# Fitting an antibody to a lysine-bearing loop of PncC

A lysine sits just before a proline on a loop of the target, with acidic helices nearby. The target is the nicotinamide-nucleotide amidohydrolase PncC from a Chlamydiota bacterium, and the binder is an antibody Fv. All structures and outcomes here are computed, and none comes from an assay.

Target sequence: MSQQEKIHQLLIEKRKTLAIAESCSGGHLAAKFTSIPDASKYFLGSMITYSNALKEKVLSVSKETLRVSGAASRETADEMLIGLMKISDADFGIAVTGIAGPSGGTKEKPIGTVFIAVGAKNKKPHIIECHFEGDRASIMEASCQKALEEFSYLIQD

Starting design: VH: EVQLVQSGAEVKKPGSSVKVSCKASGGSFSRHARNWVRQAPGQGLEWMGGIVLAYGAINYAQKFQGRVTITADESTSTAYMELSSLRSEDTAVYFCARPTSPASDYLAIWGQGTMVTVSS VL: QSVLTQPPSASGTPGLRVTISCSGSSSRIGRNPINWYQHLPGTAPKLLIHSNKKRHSGVPDRFSGSKSGTSASLAISGLQSEDEADYYCAAYRYSSSIYVFGGGTKLTVL

Predicted starting complex, target first:
Amino acid sequence: MSQQEKIHQLLIEKRKTLAIAESCSGGHLAAKFTSIPDASKYFLGSMITYSNALKEKVLSVSKETLRVSGAASRETADEMLIGLMKISDADFGIAVTGIAGPSGGTKEKPIGTVFIAVGAKNKKPHIIECHFEGDRASIMEASCQKALEEFSYLIQD
Amino acid sequence: EVQLVQSGAEVKKPGSSVKVSCKASGGSFSRHARNWVRQAPGQGLEWMGGIVLAYGAINYAQKFQGRVTITADESTSTAYMELSSLRSEDTAVYFCARPTSPASDYLAIWGQGTMVTVSS
Amino acid sequence: QSVLTQPPSASGTPGLRVTISCSGSSSRIGRNPINWYQHLPGTAPKLLIHSNKKRHSGVPDRFSGSKSGTSASLAISGLQSEDEADYYCAAYRYSSSIYVFGGGTKLTVL
Repeated sequence: MSQQEKIHQLLIEKRKTLAIAESCSGGHLAAKFTSIPDASKYFLGSMITYSNALKEKVLSVSKETLRVSGAASRETADEMLIGLMKISDADFGIAVTGIAGPSGGTKEKPIGTVFIAVGAKNKKPHIIECHFEGDRASIMEASCQKALEEFSYLIQD
Repeated sequence: EVQLVQSGAEVKKPGSSVKVSCKASGGSFSRHARNWVRQAPGQGLEWMGGIVLAYGAINYAQKFQGRVTITADESTSTAYMELSSLRSEDTAVYFCARPTSPASDYLAIWGQGTMVTVSS
Repeated sequence: QSVLTQPPSASGTPGLRVTISCSGSSSRIGRNPINWYQHLPGTAPKLLIHSNKKRHSGVPDRFSGSKSGTSASLAISGLQSEDEADYYCAAYRYSSSIYVFGGGTKLTVL
């Protein structure tokens, strides 16, 4: 049983909802859930805020955070999750932002730097800084698998 | 840059309550946790609880559950810790602290400490 | 009882290296990042290391942290007399949403 199938069963059993905010994962994380029949029983949707403008407009990520910390940052992942939880009213949320490449890396944040936030309503979230290797497709897939892993720890609690 | 300034020392009698304040003089108030840590004479550091307004999250250490209340006032950038039913064992220095980054779990910025003495 | 176990004391010789251990009892501790604090009596604690091995801004590079499994270590190389202090490991337990300090280690510089 895949991670997403286990999460699917748990969310249905708990009668809890999930929303997702994606950037570098490009909708691939949402697709893990929508490929499973009856996902609509818990899955509210994904907001693919790929550009800084959409992070601001849709998720209320502040211009200052994007300017000072950049889109691939703990601070941006945090604000994406806050905005996601506010607009969706979901019980749980996942936010993913980072640098999948092949361009966009810096000395401080090389290609493969990804921040993943997982959270529950009225709880302090857990935010993970990841450093994946490989090409763009590999980094995107690793981001999804890590997000599912960290979320499964959160909901099994 | 960011400073946490705590209220002054207090002398209390057993059975009473104490409320210690912690004012932030810079940075975002609601996005960062405000944690309370104490140290009694001859003892180690002890986390009491914390609050993060942006998430509506308030948590207390099991030892203090029922006696500690942590609140915050965003308009004045001030967090409060109130400890009730004081005993002599509550004599300690009480610190407020916060991380540098949102959702972080480390305590980088500390107030100067508040001595609370409980004597009969 | 503390979830994080430290030796109550340690000693080291000036100019040499000392390590202070911190161990947890379960995979939850092994999963949670470990932070290290220095505490001098009469002052506020100071953050040295966060996220297992990341030095906080302004901390000399002679301080380093590591973690393997459910055990973490703080190492101080080039030991100096001013390093005589109490040292605490700490972690945030996401399962219970609590912050936990180790019992502390009193470091003496001989």

The prefixes H: and L: mark the binder's heavy and light chains, each numbered sequentially. Residues without a prefix, such as that lysine, Lys124, belong to the target. Each round is compared with the baseline, the best design so far.

## Around Lys124 and Pro125

What happens on swapping H:valine 52 to tyrosine, at a CDR-H2 position with no steady target contact? The modelled interaction gets stronger, and the swap joins the baseline. The new ring rests against Lys124, probably using the lysine's long hydrocarbon stem as a surface that valine could not reach.

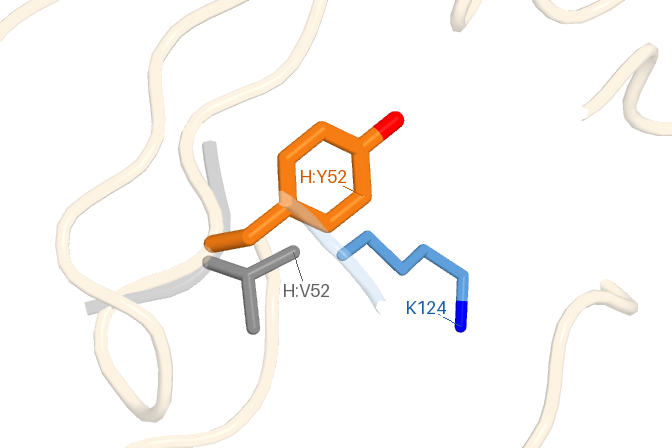
H:valine 52 to tyrosine beside Lys124, with the old side chain gray, the new one orange and target residues blue. Each close-up shows one of several predicted models, with close polar atoms joined by dashes; a bond that most other predictions lack is treated as absent in the text.

In CDR-L3, H:Tyr52's fellow aromatic L:Tyr94 lies against Pro125 and His126, so how does L:tyrosine 94 to proline fare? It ranks lower and is dropped. Proline keeps His126 but loses Pro125, suggesting that its small ring cannot span both.

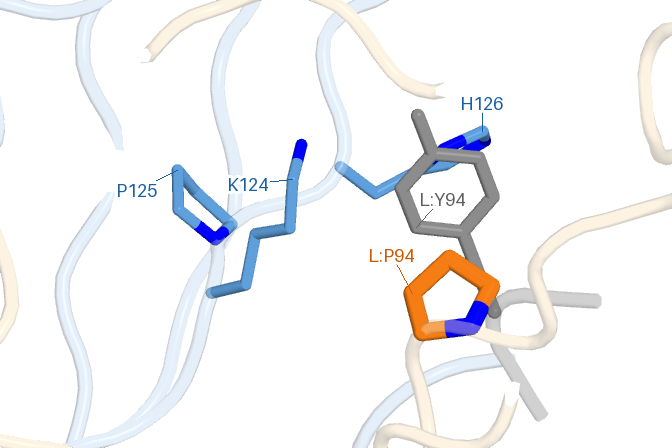
L:tyrosine 94 to proline, with Lys124, Pro125 and His126.

## The helix carrying Asp78

H:Ala103 of CDR-H3 touches Arg74 and Asp78, while L:Ile29 has no steady contact. What comes of pairing H:alanine 103 to serine with L:isoleucine 29 to phenylalanine? The pair is computed to be unfavorable and is discarded.

The serine hydrogen-bonds to Asp78, bonds through its backbone to Lys124 and touches Pro125, but leaves Arg74. The phenylalanine finds no steady contact. Either swap could be responsible, so new hydrogen bonds alone do not guarantee a better design.

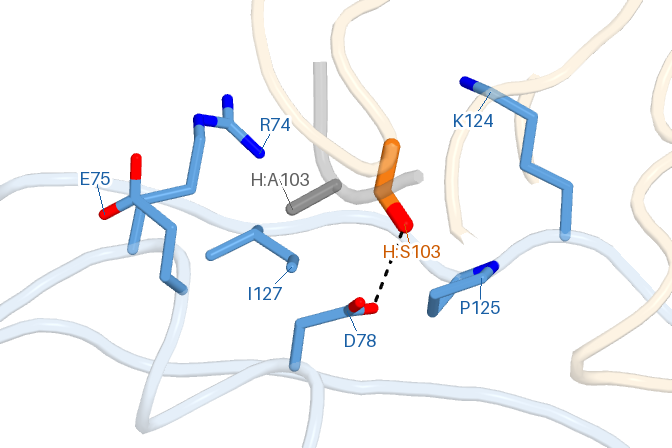
H:alanine 103 to serine, with Arg74, Asp78, Lys124 and Pro125 among the residues shown.

H:Tyr55 hydrogen-bonds to Asp78 and nestles against it, Ile82, Lys123, Lys124 and Pro125, whereas H:Pro102 only grazes Asp78 and Lys124. What about H:tyrosine 55 to glutamate together with H:proline 102 to isoleucine? This is predicted to be severely damaging, and the baseline stands.

Glutamate keeps Ile82 and Pro125 but brings a negative charge close to Asp78. The isoleucine touches Glu75, and L:Arg31 loses its salt bridges to Glu149 and Glu150. Repulsion and lost ring contacts are plausible causes, though the two swaps are not separated.

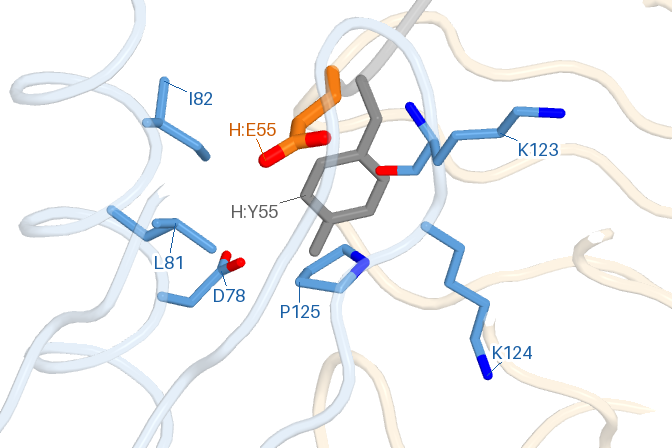
H:tyrosine 55 to glutamate, with Asp78, Leu81, Ile82 and Lys123 through Pro125.

## The loop from Asn122 to His126

H:Ala57 leans on Lys123, so what does a hydroxyl do there, through H:alanine 57 to serine? The design ranks higher and becomes the baseline. Serine retains Lys123 and adds a hydrogen bond to the backbone of Asn122, while the backbone of H:Pro102 now bonds to Lys124. A small polar group likely helps secure the loop.

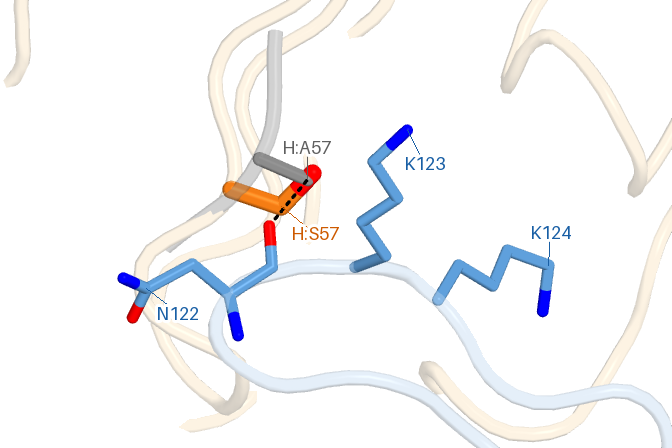
H:alanine 57 to serine, with Asn122, Lys123 and Lys124.

L:Tyr94 now covers Lys124, Pro125 and His126. How does the design respond to L:tyrosine 94 to glycine? The modelled interaction gets much weaker, and tyrosine stays. Glycine merely brushes His126 and Leu154, and the H:Pro102 bond to Lys124 disappears. With the proline result, this suggests that the position needs a broad side chain.

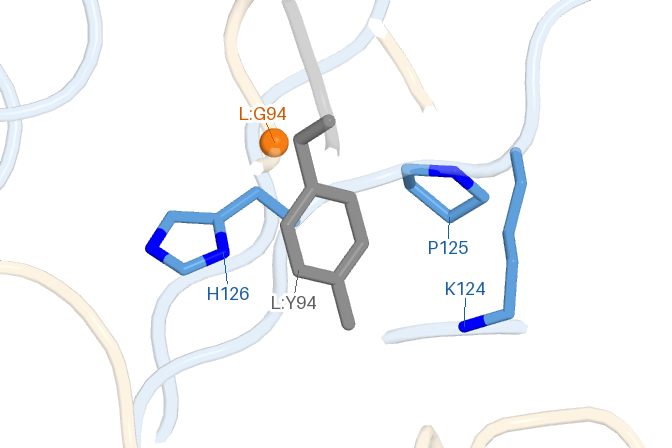
L:tyrosine 94 to glycine, with Lys124, Pro125 and His126.

Given serine's bond to Asn122 and its contact with Lys123, what does H:serine 57 to glutamine change? The swap is predicted to be tolerated, ranking about level, so serine remains. Glutamine still touches Lys123 and bonds to the backbone of Lys124 instead, while H:Tyr52 loses its contact with that lysine. One backbone bond may simply stand in for another.

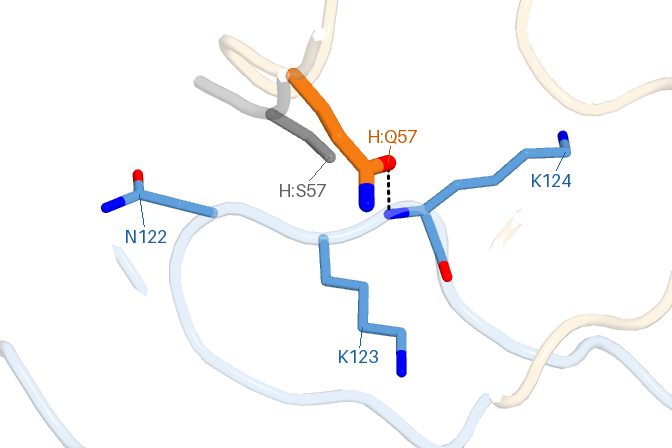
H:serine 57 to glutamine, with Asn122, Lys123 and Lys124.

L:Tyr92 rests on Lys124, so what follows from offering the opposite charge, L:tyrosine 92 to glutamate? The swap is computed to be unfavorable and is not kept. A salt bridge does form, but L:Tyr94 slips off Lys124 and Pro125, and H:Pro102 loses its bond. Despite some new contacts elsewhere, the charge pair apparently cannot replace the aromatic cover.

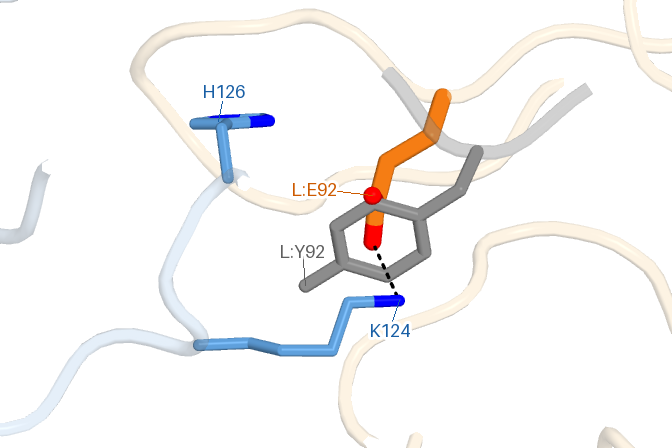
L:tyrosine 92 to glutamate, with Lys124 and His126.

H:Gly56 grazes Asn122, and H:Ser104 bonds through its backbone to Lys124. What results from H:glycine 56 to asparagine plus H:serine 104 to leucine? The pair is predicted to be advantageous, and both enter the baseline. Their own contacts are essentially unchanged in this round, though L:Ser95 gains a hydrogen bond to Asp157. The contacts do not show which swap helps, or why.

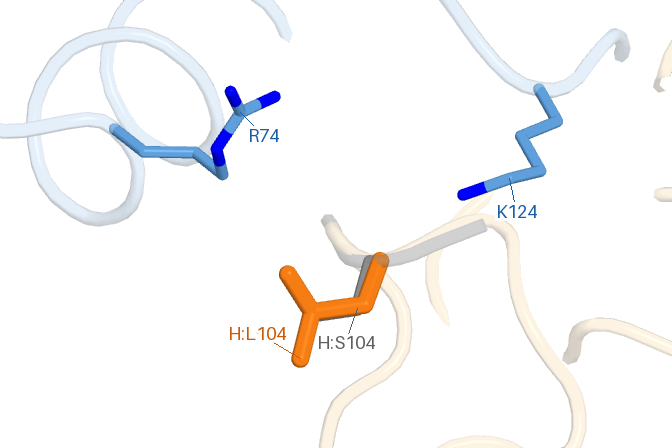
H:serine 104 to leucine, with Arg74 and Lys124.

## Framing the loop: CDR-H1, CDR-H2 and the light chain

H:Ser57 holds Asn122 and Lys123, and L:Arg31 of CDR-L1 lies against Tyr153. Where do H:serine 57 to tyrosine and L:arginine 31 to asparagine lead together? The design ranks far lower and is set aside. No reliable binding arrangement is predicted, so there are no new contacts to read. Crowding at the loop or loss of the arginine's reach might contribute, but neither is isolated.

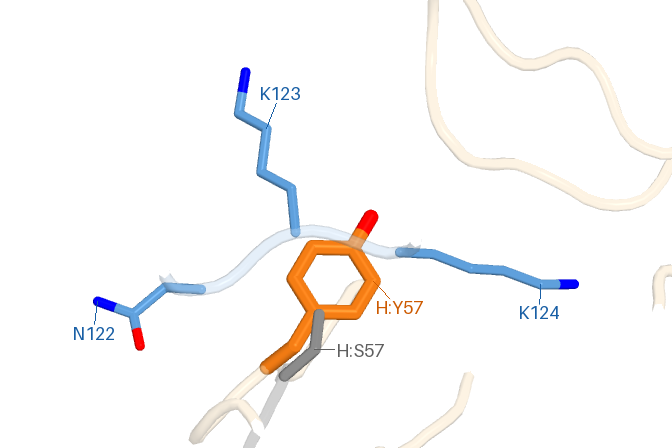
H:serine 57 to tyrosine, with Asn122, Lys123 and Lys124.

H:Arg34 in CDR-H1 has no steady target contact, so what effect does H:arginine 34 to threonine have? It is computed to be favorable and is carried forward. Threonine makes no steady contact either. Any explanation, such as better support for the antibody's own loops, remains a guess.

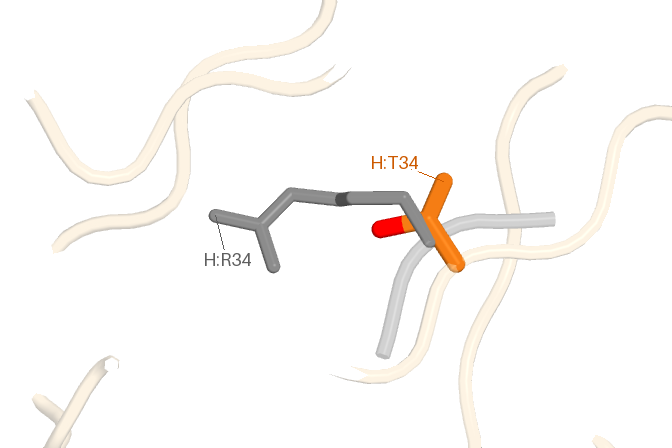
H:arginine 34 to threonine, with no target residue near enough to draw.

L:Ser97 hydrogen-bonds to the backbone of Lys124. What is the result of L:serine 97 to glycine? The modelled interaction is about unchanged, and the baseline keeps serine. Glycine only skims Lys123, but the backbone of H:Ala103 picks up a bond to Lys124, perhaps compensating.

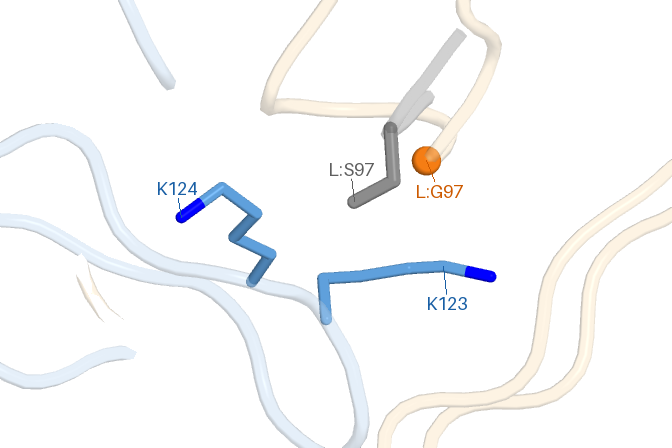
L:serine 97 to glycine, with Lys123 and Lys124.

With H:Ser57 on Asn122 and Lys123, and L:Ser96 just brushing Lys123, how do H:serine 57 to asparagine and L:serine 96 to tyrosine fare? The pair ranks lower and is dropped. Asparagine preserves the backbone bond and touches both loop residues, and tyrosine reaches Asp157. However, H:Asn59 loses its hydrogen bond to Lys123. That loss may matter, though neither swap can be singled out.

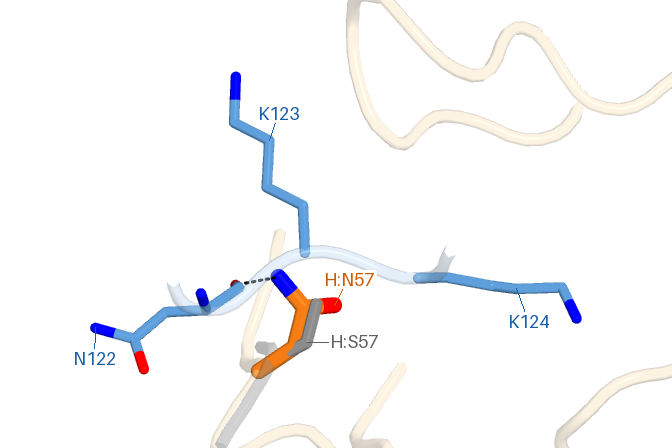
H:serine 57 to asparagine, with Asn122, Lys123 and Lys124.

H:Tyr55 still links Asp78 and Ile82 with Lys123, Lys124 and Pro125. What happens with H:tyrosine 55 to glycine alone? The swap is predicted to be highly damaging and is rejected. Glycine scarcely reaches Ile82 and Asn122. H:Tyr52 takes over the Asp78 bond and touches Ile82, but apparently cannot replace a ring that bridges helix and loop.

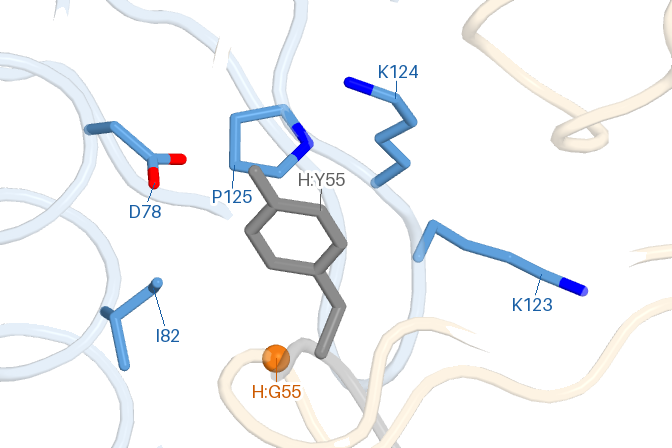
H:tyrosine 55 to glycine, with Asp78, Ile82 and Lys123 through Pro125.

## The whole interface

The best design carries H:Tyr52, H:Ser57, H:Asn56, H:Leu104 and H:Thr34, with the light chain unchanged. It ranks far higher than the start, and its interface is predicted with confidence. In this model, H:Asn56 hydrogen-bonds to Asn122 and H:Leu104 rests on Arg74.

Final design: VH: EVQLVQSGAEVKKPGSSVKVSCKASGGSFSRHATNWVRQAPGQGLEWMGGIYLAYNSINYAQKFQGRVTITADESTSTAYMELSSLRSEDTAVYFCARPTSPALDYLAIWGQGTMVTVSS VL: QSVLTQPPSASGTPGLRVTISCSGSSSRIGRNPINWYQHLPGTAPKLLIHSNKKRHSGVPDRFSGSKSGTSASLAISGLQSEDEADYYCAAYRYSSSIYVFGGGTKLTVL

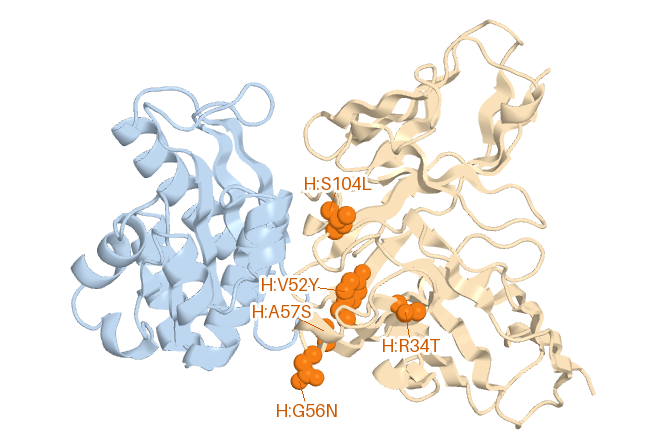
The final complex, with the target pale blue, the binder pale orange and side chains that differ from the start as orange spheres.

The predictions favor tyrosines around Lys124 and Pro125: H:Tyr55 bridging to Asp78 and Ile82, L:Tyr94 extending to His126, and H:Tyr52 and L:Tyr92 against the lysine. At H:57, they favor a polar side chain that bonds to the loop's backbone, with serine and glutamine about equal. They also favor threonine at H:34 and the pairing of H:Asn56 with H:Leu104. At the edges, L:Arg31, L:Lys54 and L:Arg93 meet Glu150, Glu129 and Asp157, although these salt bridges are not tested individually.

The predictions argue against shrinking H:Tyr55 or L:Tyr94, against trading L:Tyr92 for a salt bridge and, less certainly, against placing an acid beside Asp78.